The target is a bacterial isochorismatase-like domain-containing protein.

Target sequence: MQNKSLVVIDIQNDITKNYKEIIDNVNRAIDWAVENEIHVVYIRHYNLSDGTRTFKPNTRGSELVPDMKLVSTNIFEKSKGNALTSEDFADFIRKNNISEFYIAGADAIACVKSTVYNMCKNNYKVTVI

Starting binder sequence: GKVPETVVIKAGSKEIELDVSDDDRLEDAAMTLQELYEEGELSREEASEYIDILMERHMEVQQ

Predicted complex (target, then binder):
């Protein structure tokens, strides 16, 4: 395994925009990561916000989409936009000496922007697929 | 510097005030923008621009 991770962000049932294209792209990225011995990580967002409805805990909307390839058990949860706030993901990064990320995900604009910004701020190499 | 407590956005024909006074309110505001985009009230470009404004406010709040 290389010290690199594909990070699949927020591919959960509440995504509605560009669903087919997004799932096709994510599944291709997963195949590529497996072929290149790159870790595959899945980030699930659980929305704890008042007054919003997307990715609410214990709803169908928060479940991972059935059409997505699941090739690892590295499924980590977050409740903030920045995926690095997930303790289990942070532990995975440390354990595997990850230095480089490939980002694929839903059209969850804020989560992707926040995660990429913070990864760059913390001196990781980041590529958005 | 001090950050404004609200950001006004235009979604369709409406103006909406988003509370951005602290980190939790910024998370709520970001999800609201995402939902407006999902519902077709904002284009992707509009939502992205507003989210950039929220991220700038987040950096100011985190100082």
């Amino acid at each position: 395994m290389q010290n690199k991770s594909l990070v699949v962000i927020d591919i959960q049932n509440d995504i509605t925009k560009n669903y087919k294209e997004i799932i096709d792209n994510v599944n291709r990225a997963i195949d590529w990561a497996v072929e290149n011995e790159i870790h595959v990580v899945y980030i699930r967002h659980y929305n704890l916000s008042d007054g919003t409805r997307t990715f609410k805990p214990n709803t169908r909307g928060s479940e991972l989409v059935p059409d997505m390839k699941l090739v690892s058990t590295n499924i980590f949860e977050k409740s903030k936009g920045n995926a690095l706030t997930s303790e289990d993901f942070a532990d995975f990064i440390r354990k595997n000496n990850i230095s480089e990320f490939y980002i694929a995900g839903a059209d969850a604009i804020a989560c992707v922007k926040s995660t990429v910004y913070n990864m760059c701020k913390n001196n990781y190499k980041v590529t958005v697929i | 510097g001090k950050v404004p407590e609200t950001v006004v956005i235009k979604a369709g024909s409406k103006e909406i005030e988003l509370d951005v006074s602290d980190d939790d309110r910024l998370e709520d505001a970001a999800m609201t923008l995402q939902e407006l985009y999902e519902e077709g009230e904002l284009s992707r470009e509009e939502a992205s621009e507003y989210i950039d404004i929220l991220m700038e406010r987040h950096m100011e709040v985190q100082q």

None of these binders has been made or tested, so all structures and binding effects are computed predictions.

What does Q34I do? In the binder's first helix, Q34 hydrogen-bonds to the target backbone at D107 and I109 and rests against A108.

Prediction: The modelled interaction gets much weaker, and the binder has no reliable placement. A likely reason is that isoleucine's side chain cannot hydrogen-bond to that backbone.

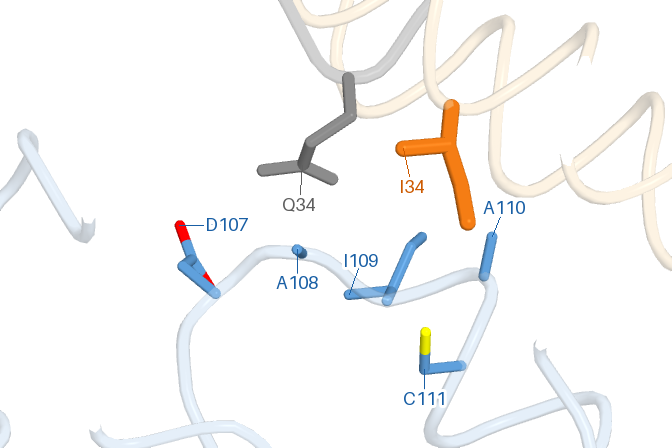
Q34I, with the old side chain gray, the new one orange and target residues D107 to C111 blue. Only one of the repeated predictions is pictured each time, with dashes for its possible hydrogen bonds; the discussion ignores those that don't recur across predictions.

How do E27S and D28G fare together? Binder E27 contacts target K80 and hydrogen-bonds to the G81 backbone, while binder D28 hydrogen-bonds to target S49.

Prediction: The pair is expected to reduce affinity. Both smaller residues only graze the target. The lost hydrogen bonds probably matter, though neither substitution can be blamed alone.

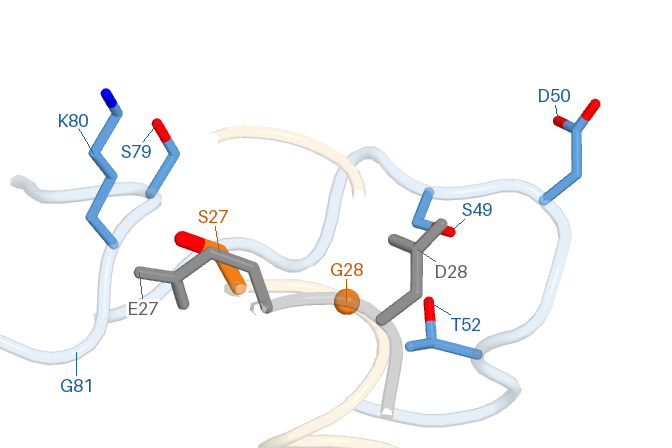
E27S and D28G near target S49, T52, K80 and G81.

What about Q34V, which puts a small branched side chain where glutamine meets target D107, A108 and I109?

Prediction: It is computed to be highly unfavorable, and no dependable binding arrangement emerges. Valine fares like isoleucine, suggesting that the missing amide matters more than size.

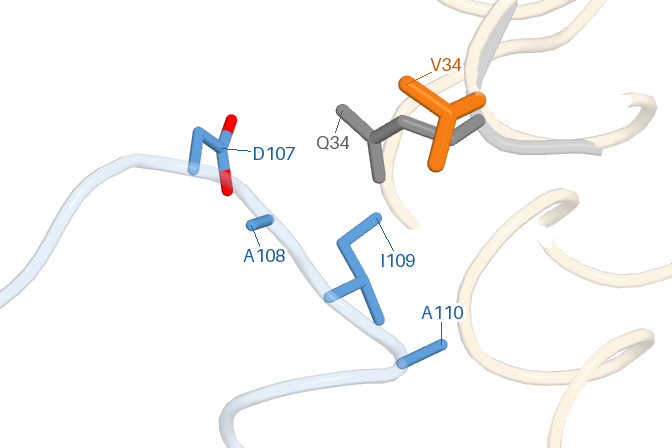
Q34V overlaid on the parent's pose, beside target D107 to A110.

What follows from R44Q and M55E in the second helix? Binder R44 forms a salt bridge with target D107 and touches I109. Binder M55 lies against target K113, S114 and Y117.

Prediction: The variant is far inferior by the score and cannot be placed with confidence. Removing a charge pair, adding charge at a packing site, or both could be responsible.

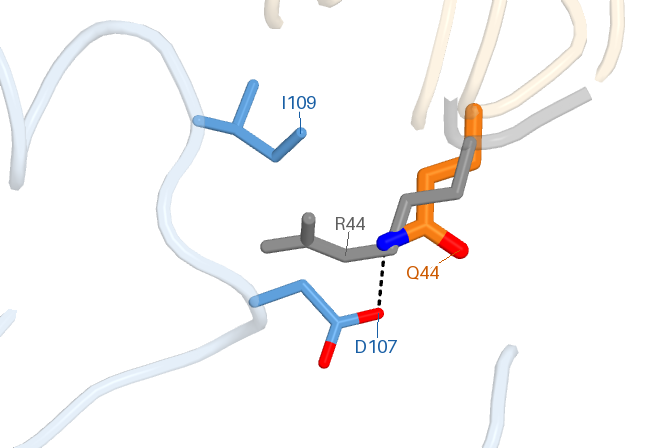
R44Q with target D107 and I109.

How does M55I alone affect the site where methionine meets target K113, S114 and Y117?

Prediction: Expected affinity is about the same, and the starting design remains the parent. Isoleucine loses target S114 but keeps K113 and Y117, so another hydrophobic side chain seems adequate.

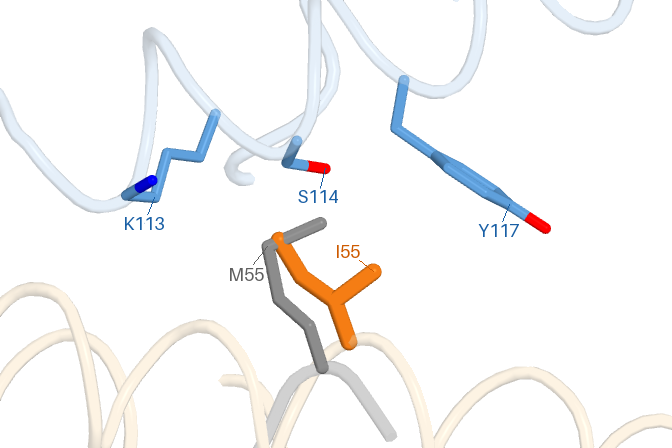
M55I with target K113, S114 and Y117.

What happens with E27P, which replaces the glutamate touching target K80 and G81?

Prediction: A large drop in affinity is expected. The binder sits differently, with its proline against target F55. Proline cannot supply the hydrogen bond to target G81 and may also distort the first helix.

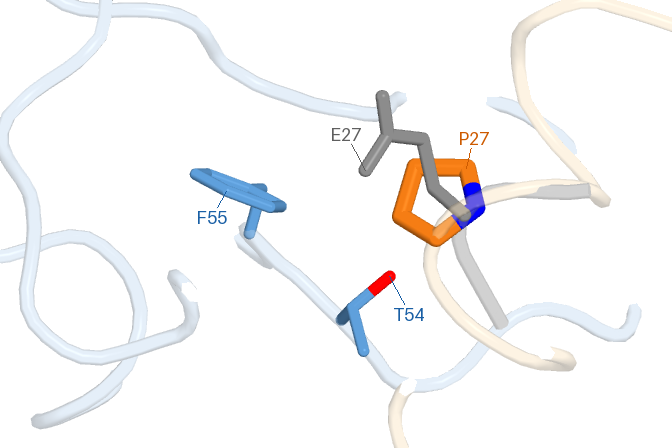
E27P near target T54 and F55, with the parent overlaid on the new pose.

Does D23N matter? Binder D23, in the first helix, has no persistent target contact in this parent.

Prediction: The modelled interaction is essentially unchanged, and the substitution is not kept. Asparagine also finds no lasting partner, which may explain the tolerance.

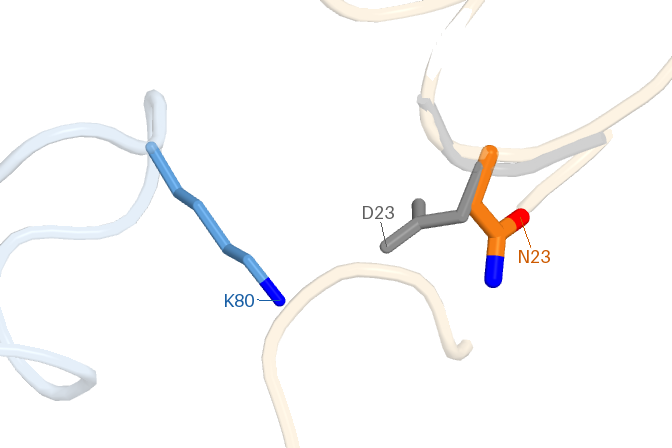
D23N with target K80.

What does M55F do, placing an aromatic ring where methionine contacts target K113, S114 and Y117?

Prediction: It is expected to enhance affinity, and this variant becomes the parent. The ring keeps the same partners and may fit this target helix more snugly. The binder also shifts: its E27 leaves target K80 and gains hydrogen bonds to S114 and the N82 backbone, while its M31 leaves target N47 and T52. Some of the benefit may come from this repositioning.

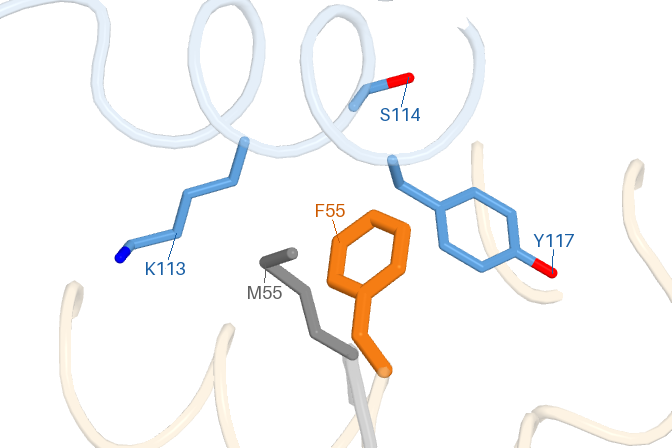
M55F near target K113, S114 and Y117, with the earlier binder overlaid on the new pose.

How does this parent respond to Q34A? Binder Q34 now hydrogen-bonds to the target backbone at D107, I109 and A110.

Prediction: The modelled interaction weakens sharply. Alanine only brushes target A110, and binder Y37 and R44 lose contact with target I109. Together with the isoleucine and valine results, this suggests that glutamine's amide anchors the region.

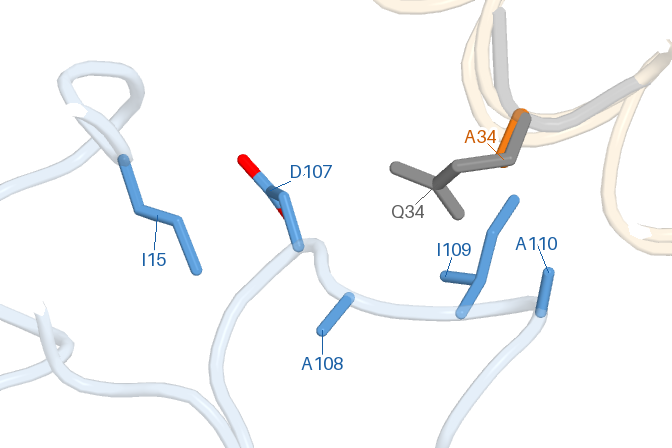
Q34A with target I15 and D107 to A110.

What comes of combining E27R and Y37W? Binder E27 hydrogen-bonds to target G81, N82 and S114. Binder Y37, also in the first helix, hydrogen-bonds to target D107 and touches I109.

Prediction: This step is computed to be strongly unfavorable. In a different pose, the arginine pairs with target D10 and contacts H45 and F55, but lies near the positive K78. The tryptophan merely skims target K17. Either substitution could have disrupted the earlier polar contacts.

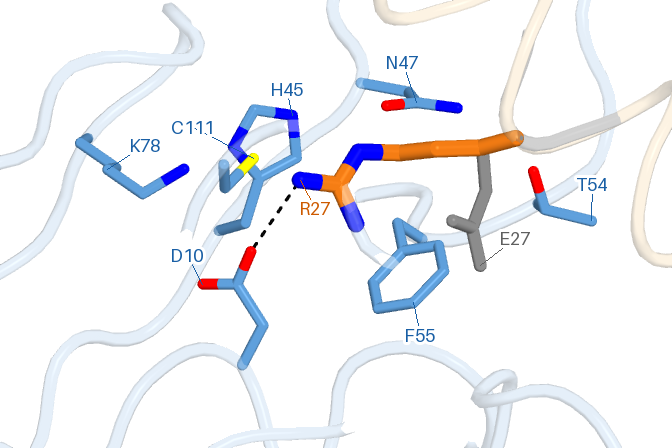
E27R near target D10, H45, F55 and K78, with the parent overlaid on the new pose.

What is the effect of K2P, in a binder loop with no sustained target contact?

Prediction: The variant is superior by the score and is carried forward. Proline makes no lasting contact either, although binder E38 gains a hydrogen bond to target T54. Loop stiffening is possible, but the local contacts do not explain the result.

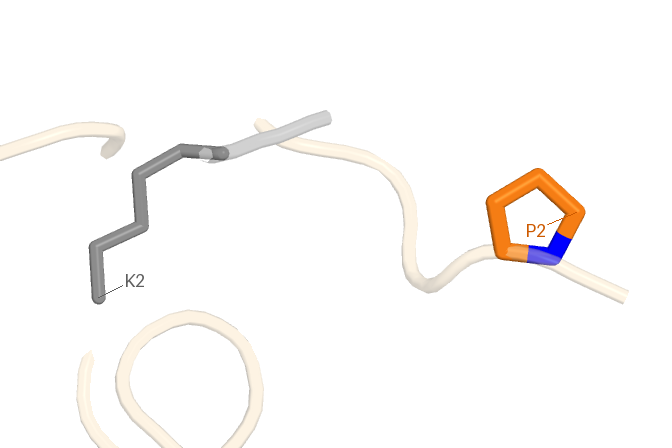
K2P, with the earlier binder overlaid on the new pose.

How does M59A fare? Binder M59, late in the second helix, leans on target Y117.

Prediction: Computed affinity hardly moves, and the parent stays. Alanine scarcely reaches target Y117, and a salt bridge between binder D23 and target K121 disappears, so neither contact appears essential.

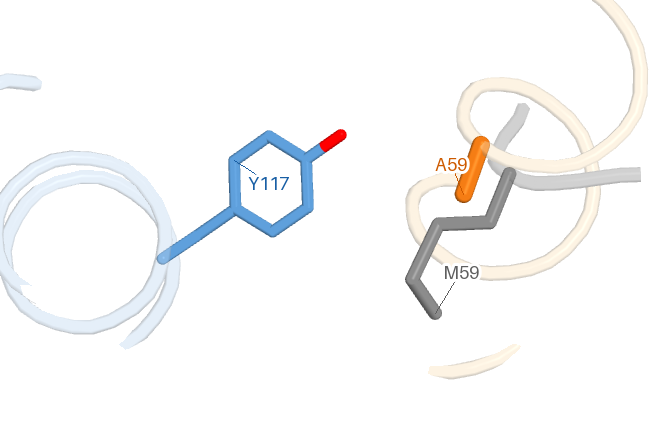
M59A with target Y117.

What does I51V change? Binder I51, in the second helix, nestles against target I109, A110 and K113.

Prediction: The substitution is expected to reduce affinity. Valine retains only target K113, and is probably too short to cover the hydrophobic patch at I109 and A110.

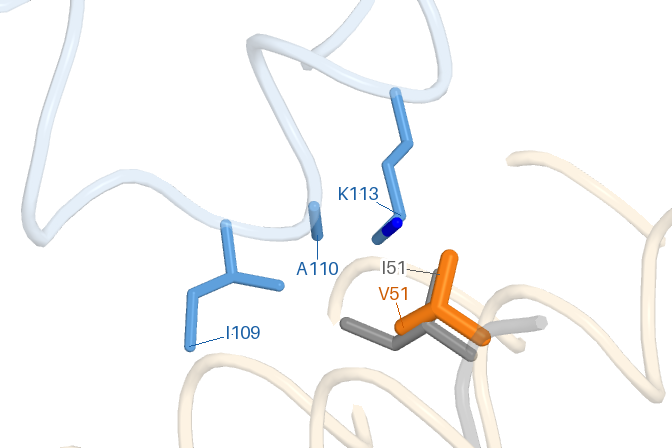
I51V with target I109, A110 and K113.

And H58R, at a second-helix histidine that lightly touches target Y117?

Prediction: The modelled interaction gets weaker. Arginine's contact is just as marginal, and binder Q62 gains a hydrogen bond to target Y117, so the contacts offer no clear explanation.

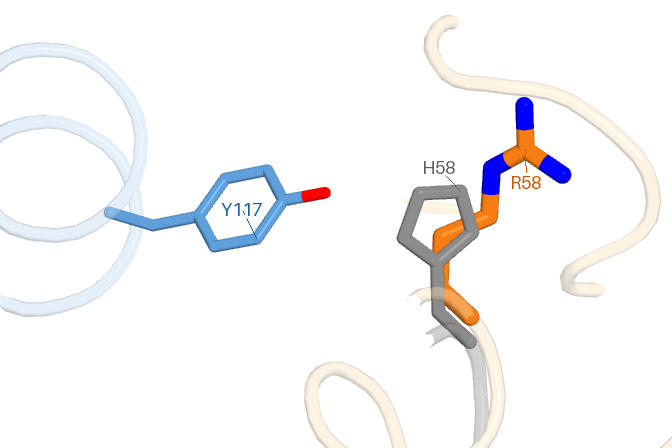
H58R with target Y117.

What results from L26V with E27D? Binder L26 has no regular target partner, while its neighbor E27 hydrogen-bonds to target S114 and the backbone of G81 and N82.

Prediction: The pair is computed to be favorable, and both substitutions are kept. Valine stays out of the interface, while aspartate preserves those hydrogen bonds and adds contact with target K80. Binder D28 gains a salt bridge to that lysine, and binder M31 and H58 settle against target G81 and Y117, respectively. The shorter acid may draw the surfaces closer, but its effect cannot be separated from that of L26V.

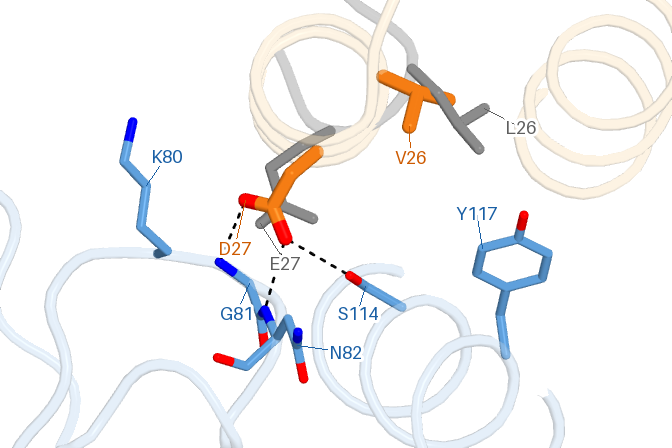
E27D and L26V with target K80, G81, N82, S114 and Y117.

Do L33T and I53R make a difference? These binder positions, one in each helix, lack consistent target contacts.

Prediction: The variant is about level with the parent by the score and is not adopted. Both new residues remain outside the interface, which probably explains this, although binder H58 gains a hydrogen bond to target Y117.

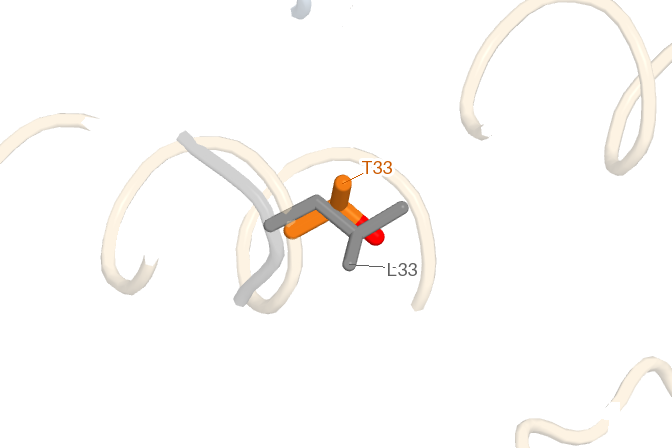
L33T, with no target residue near enough to be drawn.

The best design carries K2P, L26V, E27D and M55F. It has a confidently modelled interface and is far superior to the start by the score.

Final binder sequence: GPVPETVVIKAGSKEIELDVSDDDRVDDAAMTLQELYEEGELSREEASEYIDILFERHMEVQQ

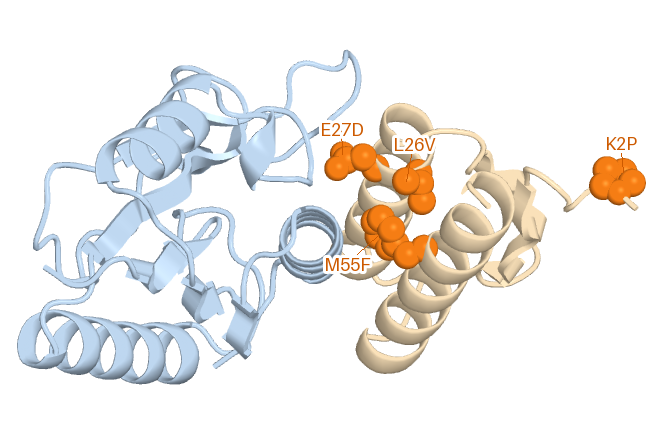
The final complex, with the target pale blue, the binder pale orange and the substituted side chains as orange spheres.

Against this target, the predictions favor polar side chains that reach its backbone. Binder position 34 favors glutamine, which bonds to target D107, I109 and A110. Position 27 favors an acid facing target G81, N82 and S114, with aspartate doing best when accompanied by binder V26.

On the second helix, the predictions favor hydrophobic bulk: isoleucine at 51 against target I109 and A110, and phenylalanine at 55 against target S114 and Y117. Complementary charges surround these sites in the model, with binder D24 and D28 facing target K80, binder R44 facing target D107, and binder D52 facing target K113, though no step isolates their contributions. Proline at binder position 2 is favored for unclear reasons, while positions 23, 33, 53 and 59 tolerate the substitutions tried.

The binder changes predicted to be best avoided are nonpolar residues at 34, proline at 27, a shorter side chain at 51 and arginine at 58, along with the pairs E27S with D28G, E27R with Y37W, and R44Q with M55E.